# Antibody Fv mutants against ThiS

The target is the sulfur carrier protein ThiS from Saccharospirillum.

Target sequence: MKILCNGDHLEVASETTLDVALSDYLNSPGAAAQGGLAVACNGEVVPRHQWSHWLLAEGDRLELFTAVAGG

Starting Fv: VH: QVQLVQSGAEVKKPGSSVKVSCKASGGTFSYEVHHWVRQAPGQGLEYLGYIHPQQDRINYNEKFKGRVTITADKSTSTAYMELSSLRSEDTAVYYCARRGDDSSYSSFAYWGQGTMVTVSS VL: DVVMTQSPLSLPVTLGQPASISCRSSQSLLSDDGYILLYWFQQRPGQSPRRLIYKASNRDSGVPDRFSGSGSGTDFTLKISRVEAEDVGVYYCMQGYSDPYTFGQGTKLEIK

Folding the sequences together gives this model.
């Protein structure tokens, strides 16, 4: 299935969870290791403890941002 | 330990509906995908769809879209599958199954005991 | 839909001998993160399916080590090194890569 991550198209397997999708994206070339990472799925911020249970679907839009500046 | 307990066997007439329940215990119901699968007598397994209770995310196999409804009740930790406009070829054992706890791509780790639905005139 | 093809469909085996079940998918089951989304289930007579193998080669907790899974791409194998009486039943492969999930036809293992 296809999803968007900060405007980039990603192709992931059916029933991919958020933690898996983030792991693939953050390990890609050009990604920098960042502390305080936050993510929103379709405009909803997903708490870190839910990432391994948060199911993704076709057309989901992920927005990654750092929380260190805003706290 | 995770356990899935399904409702009892049912005998139905063609054109009616059946609703099968799957009560989960020993885990976190709301955070896990619950799948539905059926098996006609002497036949293989056929996927129906899933629900993620916390997200209210539901997906149906296109083959059954329009006849199957999957729901969940978080307060009772129970998933439901309803199949309408029953035909004799819907005679099958209906199973619920749940994703495993501890790794991505860990689907169908736990299975209910099955619910026999017989459709006869 | 991804078509899953098992062979053989009927597998009579002498007790204590090895058994091998083949499963072929109509497309690759390899995810971008390097996992192969292929599963094996055992269904003993009168029982619910039980997962044996996940991600092509990972044995579930409580599954005897005589069961092993292998393969990549589109060709997969479930092996039983020494068949026991309790291994009688039907074995299914399933792909978890593409919606809807699809199963092979099943392989009925019997002791001859």
């Amino acid at each position: 299935m296809k999803i968007l991550c900060n405007g980039d198209h990603l192709e992931v397997a059916s029933e991919t969870t958020l933690d898996v999708a983030l792991s693939d994206y953050l390990n890609s070339p050009g990604a920098a290791a960042q502390g305080g990472l936050a993510v929103a799925c379709n405009g909803e911020v997903v708490p870190r403890h839910q990432w391994s249970h948060w199911l993704l679907a076709e057309g989901d839009r992920l927005e990654l941002f750092t929380a260190v500046a805003g706290g | 330990q995770v356990q899935l307990v399904q409702s009892g066997a049912e005998v139905k007439k063609p054109g009616s509906s059946v609703k099968v329940s799957c009560k989960a215990s020993g885990g976190t119901f709301s955070y896990e995908v619950h799948h539905w699968v059926r098996q006609a007598p002497g036949q293989g397994l056929e996927y129906l769809g899933y629900i993620h209770p916390q997200q209210d995310r539901i997906n149906y196999n296109e083959k059954f879209k329009g006849r199957v409804t999957i729901t969940a009740d978080k307060s009772t930790s129970t998933a439901y599958m309803e199949l309408s406009s029953l035909r004799s070829e819907d005679t099958a054992v209906y199973y619920c199954a749940r994703r495993g706890d501890d790794s991505s791509y860990s689907s169908f780790a736990y299975w209910g005991q099955g619910t026999m639905v017989t459709v006869s005139s | 839909d991804v078509v899953m093809t098992q062979s053989p469909l009927s597998l009579p085996v002498t007790l204590g001998q090895p058994a091998s079940i083949s499963c072929r998918s109509s497309q690759s089951l390899l995810s971008d993160d390097g996992y192969i989304l292929l599963y094996w289930f055992q269904q003993r007579p009168g029982q619910s399916p039980r997962r044996l193998i996940y991600k092509a080669s990972n044995r579930d907790s409580g599954v005897p080590d005589r069961f092993s899974g292998s393969g990549s791409g589109t060709d997969f194998t479930l092996k039983i090194s020494r068949v026991e009486a309790e291994d009688v039943g039907v074995y299914y492969c399933m792909q978890g890569y593409s919606d809807p999930y699809t199963f092979g036809q099943g392989t009925k293992l019997e002791i001859k």

All structures and binding effects here are predicted by computation, and none is an experimental finding.

## Heavy-chain loops facing target Gln50 to Asp60

The first mutant changes heavy-chain (HC) arginine 99 to leucine, numbering sequentially along each chain. The arginine, in CDR-H3, hydrogen-bonds to the backbone of target Ser52. Evaluated in the model, the change hurts binding. No reliable pose emerges, though leucine's inability to make polar contacts is a plausible cause.

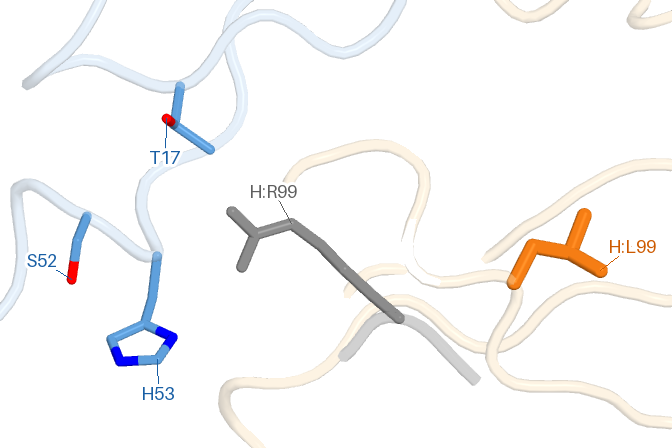
HC arginine 99 to leucine, overlaid on the earlier pose, with the old side chain gray, the new one orange, and target Thr17, Ser52 and His53 blue. Only one of the repeated predictions is pictured each time, with dashes for its possible hydrogen bonds; the discussion ignores those that don't recur across predictions.

HC glutamine 54 to valine alters a CDR-H2 residue that only grazes target Gln50. Against the starting design, the predicted advantage goes to the start. The mutant cannot be placed with confidence, and so faint an original contact does little to explain the loss.

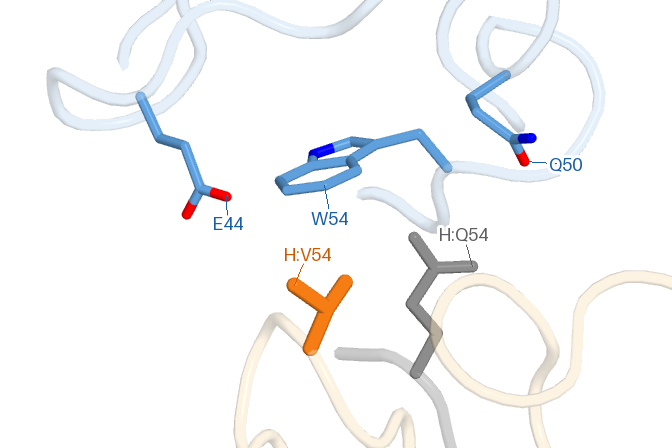
HC glutamine 54 to valine, with target Glu44, Gln50 and Trp54.

HC arginine 57 to asparagine shortens a CDR-H2 side chain that hydrogen-bonds to the target's Leu55 backbone, lies against Leu55 and Ala57, and forms a salt bridge with Asp60. Think of it as a predicted downgrade. The new pose is uncertain, but asparagine presumably lacks the reach and charge for those contacts.

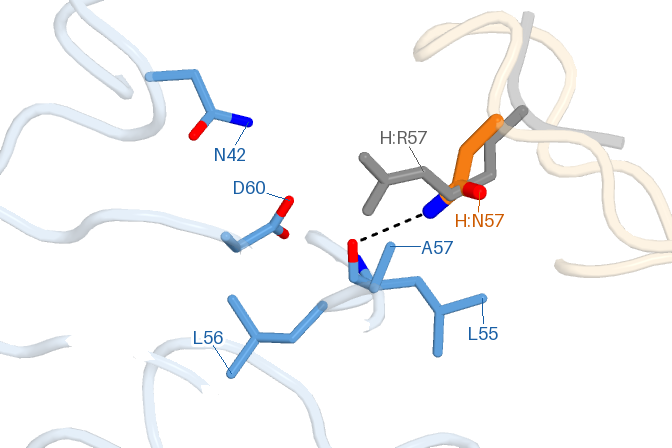
HC arginine 57 to asparagine, with target Leu55, Ala57 and Asp60.

## CDR-L1, CDR-H2 and CDR-H1

Light-chain (LC) aspartate 32 to threonine changes a CDR-L1 residue in marginal contact with target Glu11. Introduced into the binder, it improves predicted affinity and is carried forward. Threonine also just brushes Glu11, but LC Asp33 no longer sits close to the like charge of target Asp24. Target Ser14 gains a hydrogen bond from the LC Asp99 backbone and packing from LC Tyr101, while HC Arg99 loses its bond to target Ser52. Less repulsion from an acidic surface is the likely benefit.

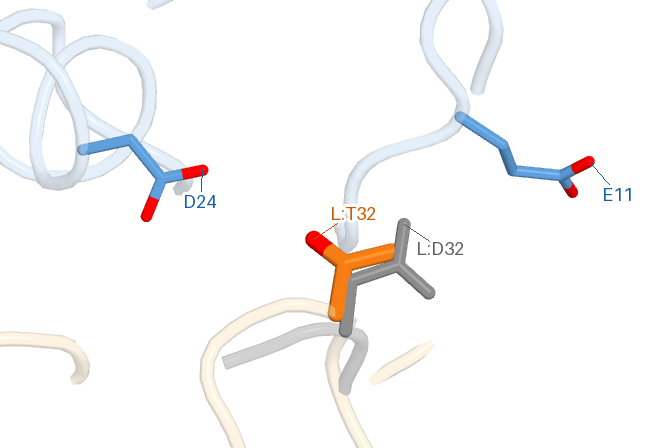
LC aspartate 32 to threonine, with target Glu11 and Asp24.

HC tyrosine 50 to aspartate replaces a CDR-H2 ring resting on target Leu55. This mutant is expected to bind far less avidly than the best design so far. It yields no dependable pose. Aspartate probably both removes hydrophobic cover from Leu55 and brings a negative charge near target Glu15.

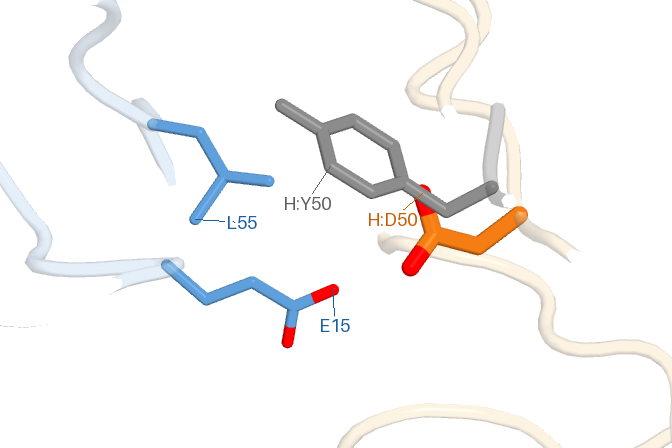
HC tyrosine 50 to aspartate, with target Glu15 and Leu55.

HC glutamate 32 to tyrosine changes a CDR-H1 residue that hydrogen-bonds to target His53. On evaluation, it helps predicted binding and joins LC Thr32 in the best design so far. The tyrosine has no consistent target contact in this model. Elsewhere, hydrogen bonds form from HC Tyr105 to target Thr16 and from LC Thr32 to the target Glu11 backbone. The gain may be indirect, through loop positioning or reduced negative charge.

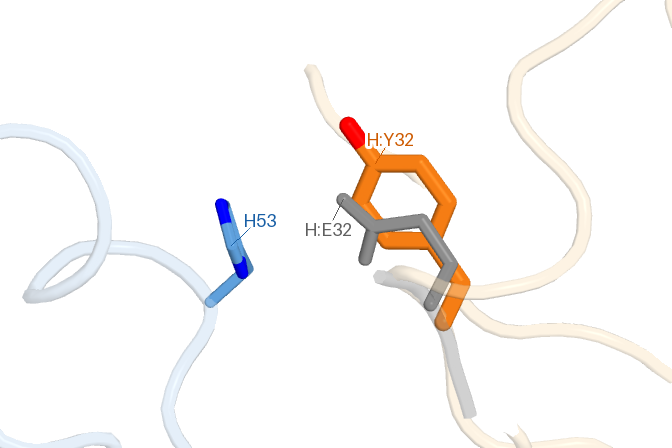
HC glutamate 32 to tyrosine, with target His53.

## Around target Glu15

LC glycine 96 to glutamine adds a side chain where CDR-L3 skims target Ser14. Compared with the best design so far, the predicted advantage lies heavily with glycine. Glutamine hydrogen-bonds to the Ser14 backbone and to target Glu15, and packs against Glu15, which trades contact with HC Tyr105 for HC Val33. The new bonds do not explain the loss, and crowding may outweigh them.

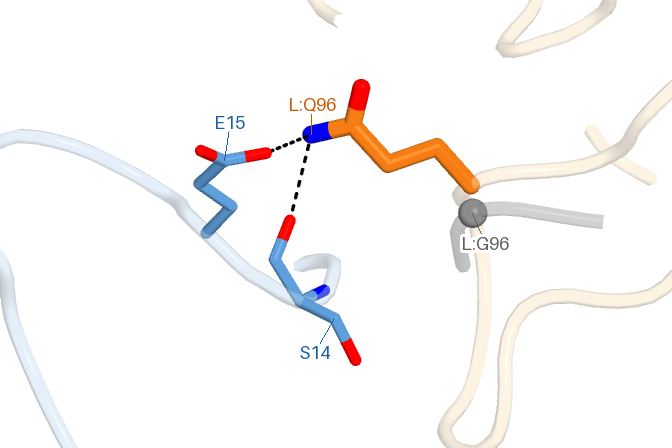
LC glycine 96 to glutamine, with target Ser14 and Glu15.

LC glycine 96 to leucine puts a hydrophobic group in the same spot beside target Ser14. Count this as a large downgrade in modelled binding. Leucine presses against target Glu15, and LC Asp99 loses its hydrogen bond to Ser14. With polar and nonpolar replacements both faring badly, the position probably needs glycine's small size or backbone freedom.

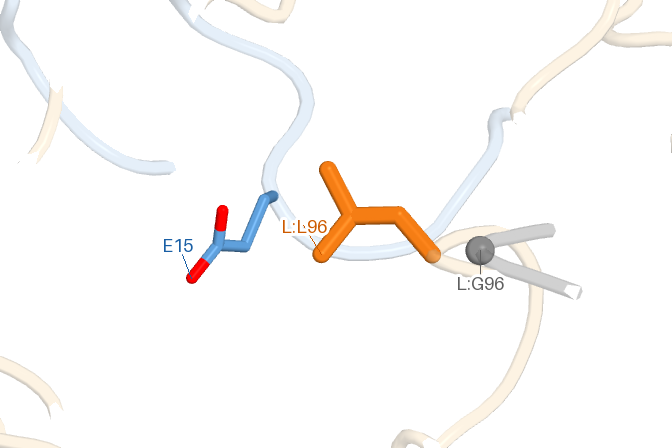
LC glycine 96 to leucine, with target Glu15.

HC histidine 35 to tyrosine enlarges a CDR-H1 residue that hydrogen-bonds to target Glu15. With it in place, computed affinity is about conserved, and histidine stays. Tyrosine keeps the bond and packs against Glu15, which also gains contact with HC Val33 and a salt bridge with HC Arg99. LC Asp99 loses its bond to target Ser14, possibly offsetting these gains.

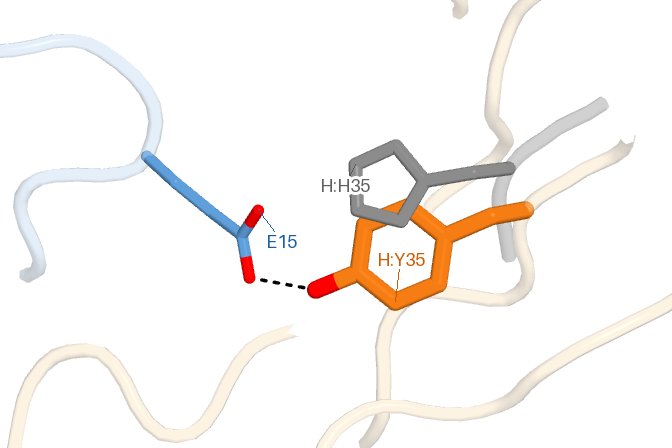
HC histidine 35 to tyrosine, with target Glu15.

HC arginine 99 to serine changes a residue that now only brushes target Glu15 and Thr17. The mutant is predicted to bind less avidly than the best design so far. Serine scarcely reaches Glu15. HC Ser104 gains hydrogen bonds to both target residues, but HC Tyr105 leaves target Thr16 and LC Thr32 loses its bond to target Glu11. Since leucine also fares worse here, arginine's length or positive charge near Glu15 may matter.

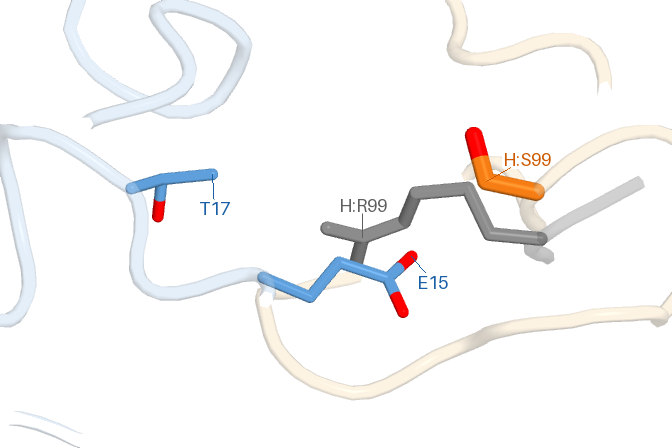
HC arginine 99 to serine, with target Glu15 and Thr17.

## The CDR-H2 and CDR-L1 flanks

HC glutamine 55 to isoleucine replaces a CDR-H2 residue that lies against target Trp54 and Leu55 and hydrogen-bonds to the Leu55 backbone. Evaluated computationally, the change badly hurts binding. No trustworthy pose is available, but isoleucine cannot make the amide's hydrogen bond, and its branched shape may fit poorly.

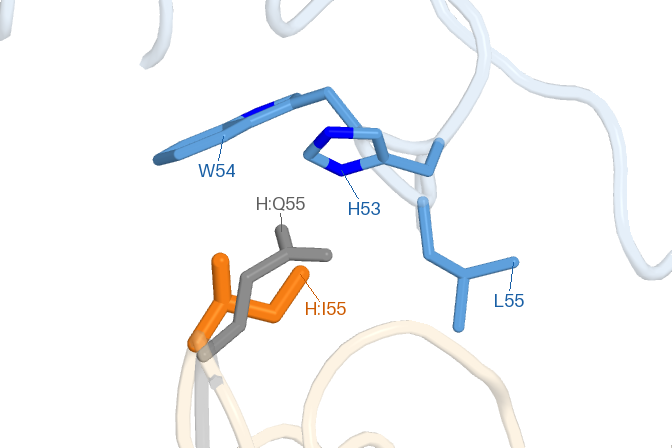
HC glutamine 55 to isoleucine, overlaid on the earlier pose, with target His53, Trp54 and Leu55.

LC threonine 32 to leucine swaps out a residue hydrogen-bonded to the target Glu11 backbone. Against the best design so far, predicted binding is roughly a tie, so threonine remains. Leucine lightly touches target Glu11, Val12 and Asp24, while HC Tyr105 loses its contacts with target Glu15 and Thr16. Being uncharged seems to matter more here than making the hydrogen bond.

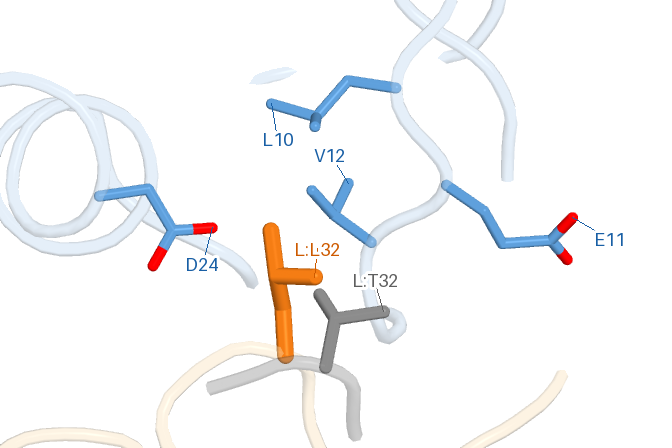
LC threonine 32 to leucine, with target Leu10, Glu11, Val12 and Asp24.

HC glutamine 54 to valine returns in the current background, where the glutamine grazes target Gln50 and His53. Think of it as a major downgrade to predicted binding. Valine makes no lasting target contact, HC Tyr105 parts from target Thr16, and LC Thr32 loses its bond to target Glu11. The preceding mutant tolerates similar losses, so the contacts leave this result unexplained. One possibility is that beta-branched valine distorts the loop.

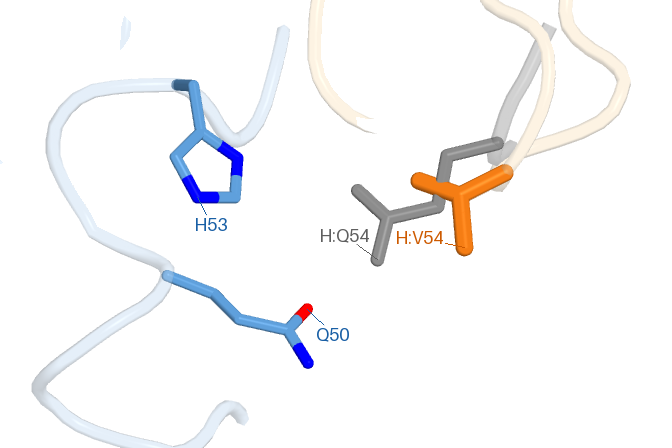
HC glutamine 54 to valine, with target Gln50 and His53.

HC histidine 52 to alanine trims a CDR-H2 residue that hydrogen-bonds to the target His53 backbone and packs against target Leu55. Introduced into the binder, it severely compromises modelled affinity. Alanine keeps neither contact, which is the likely cause. Elsewhere, HC Gln54 settles against target Gln50, LC Thr32 switches its bond from target Glu11 to Asp24, and HC Tyr105 loses its bond to target Thr16.

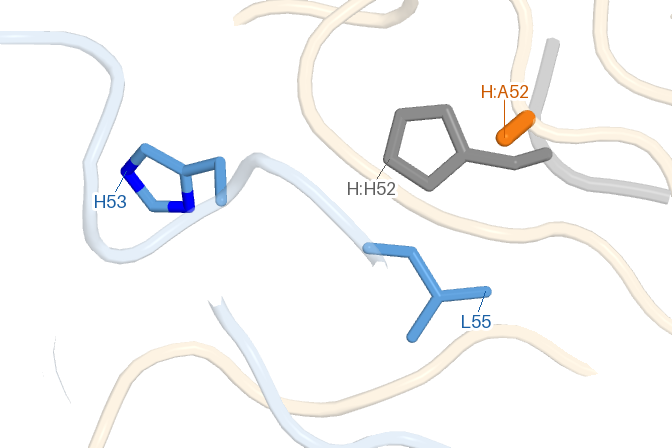
HC histidine 52 to alanine, with target His53 and Leu55.

LC aspartate 33 to serine changes a CDR-L1 residue in slight contact with target Val20 and Ser23. This mutant is expected to bind more avidly than the best design so far, and it is carried forward. Serine only brushes target Val20 and Asp24, but neighbouring LC Thr32 gains a hydrogen bond to Asp24. Removing the carboxylate probably lets the loop sit more comfortably beside this acidic helix.

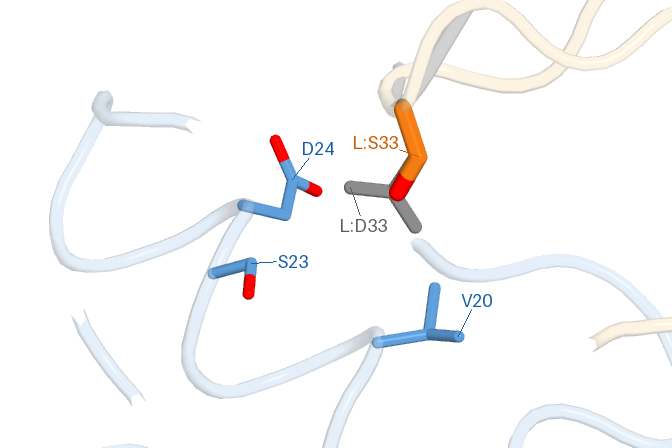
LC aspartate 33 to serine, with target Val20, Ser23 and Asp24.

## Heavy-chain contacts with target Asp60 and Glu15

HC arginine 57 to phenylalanine puts a ring where arginine bonds to the target's Leu55 backbone, packs against Leu55 and Ala57, and pairs with Asp60. On evaluation, it hurts predicted binding. The packing survives, but both polar contacts go. HC Gln54 also moves its hydrogen bond from target Gln50 to His53, and HC Tyr32 loses the packing it has by now gained against His53. Together with the asparagine result, this suggests that arginine's charge and reach matter.

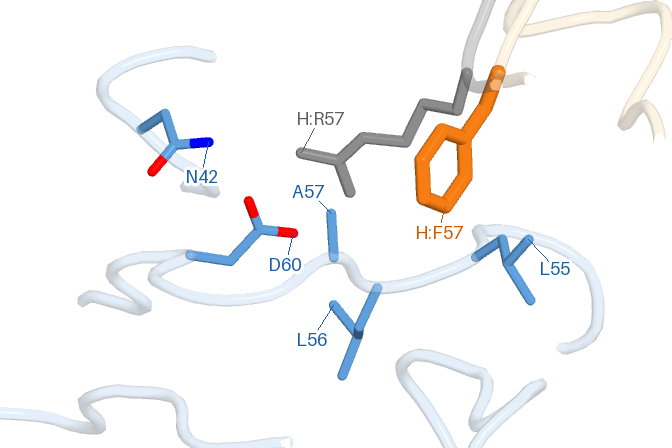
HC arginine 57 to phenylalanine, with target Leu55, Ala57 and Asp60.

HC serine 107 to glycine removes a CDR-H3 hydroxyl that hydrogen-bonds to target Glu15. Versus the best design so far, the prediction is about even, and serine stays. Glycine holds no stable target contact. The bond may be dispensable because Glu15 has other partners in HC His35 and LC Tyr101.

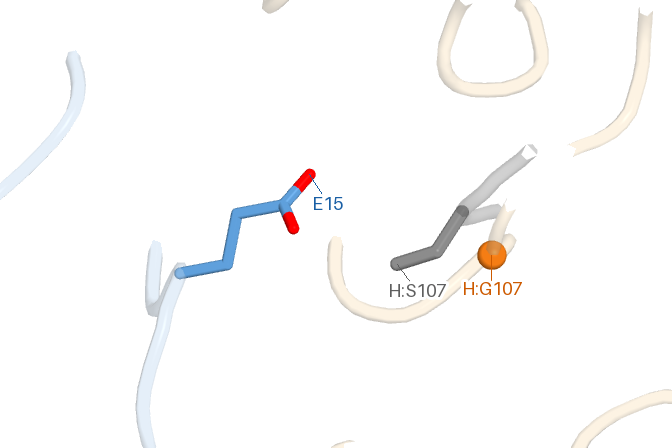
HC serine 107 to glycine, with target Glu15.

## The whole interface

The best design overall: VH: QVQLVQSGAEVKKPGSSVKVSCKASGGTFSYYVHHWVRQAPGQGLEYLGYIHPQQDRINYNEKFKGRVTITADKSTSTAYMELSSLRSEDTAVYYCARRGDDSSYSSFAYWGQGTMVTVSS VL: DVVMTQSPLSLPVTLGQPASISCRSSQSLLSTSGYILLYWFQQRPGQSPRRLIYKASNRDSGVPDRFSGSGSGTDFTLKISRVEAEDVGVYYCMQGYSDPYTFGQGTKLEIK

It carries HC glutamate 32 to tyrosine, LC aspartate 32 to threonine and LC aspartate 33 to serine. Its predicted binding is far better than that of the start, with moderate confidence in the modelled interface.

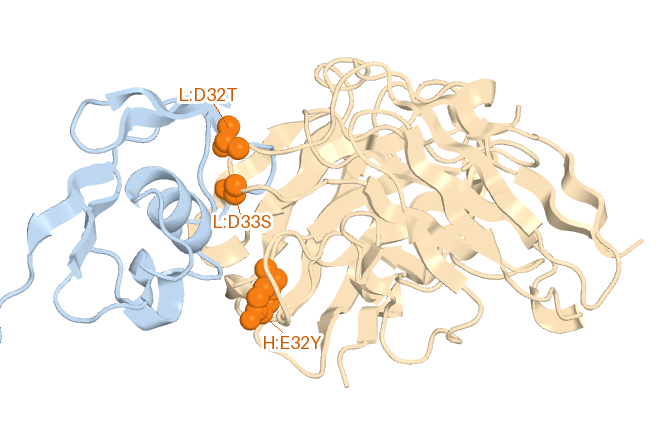
The final complex, with the target pale blue, the binder pale orange and side chains that differ from the start as orange spheres.

The predictions favor a binder whose CDR-H2 surrounds target Leu55 and bonds to the backbone there. That means an aromatic ring at HC 50, hydrogen-bonding histidine and glutamine at HC 52 and 55, and a long, positive arginine at HC 57 reaching target Asp60. They also prefer glutamine to valine at HC 54, and arginine to leucine or serine at HC 99, although both make modest direct contact.

Around target Ser14 and Glu15, they favor a hydrogen-bond donor at HC 35, either histidine or tyrosine, and glycine at LC 96. The hydroxyl at HC 107 appears optional. At LC 32 and 33, facing target Glu11 and Asp24, they favor uncharged residues, and at HC 32 tyrosine over glutamate.

The things to avoid, by these predictions, are acidic side chains facing this acidic target, bulk at LC 96 even when it adds hydrogen bonds, and nonpolar replacements for the polar residues of CDR-H2.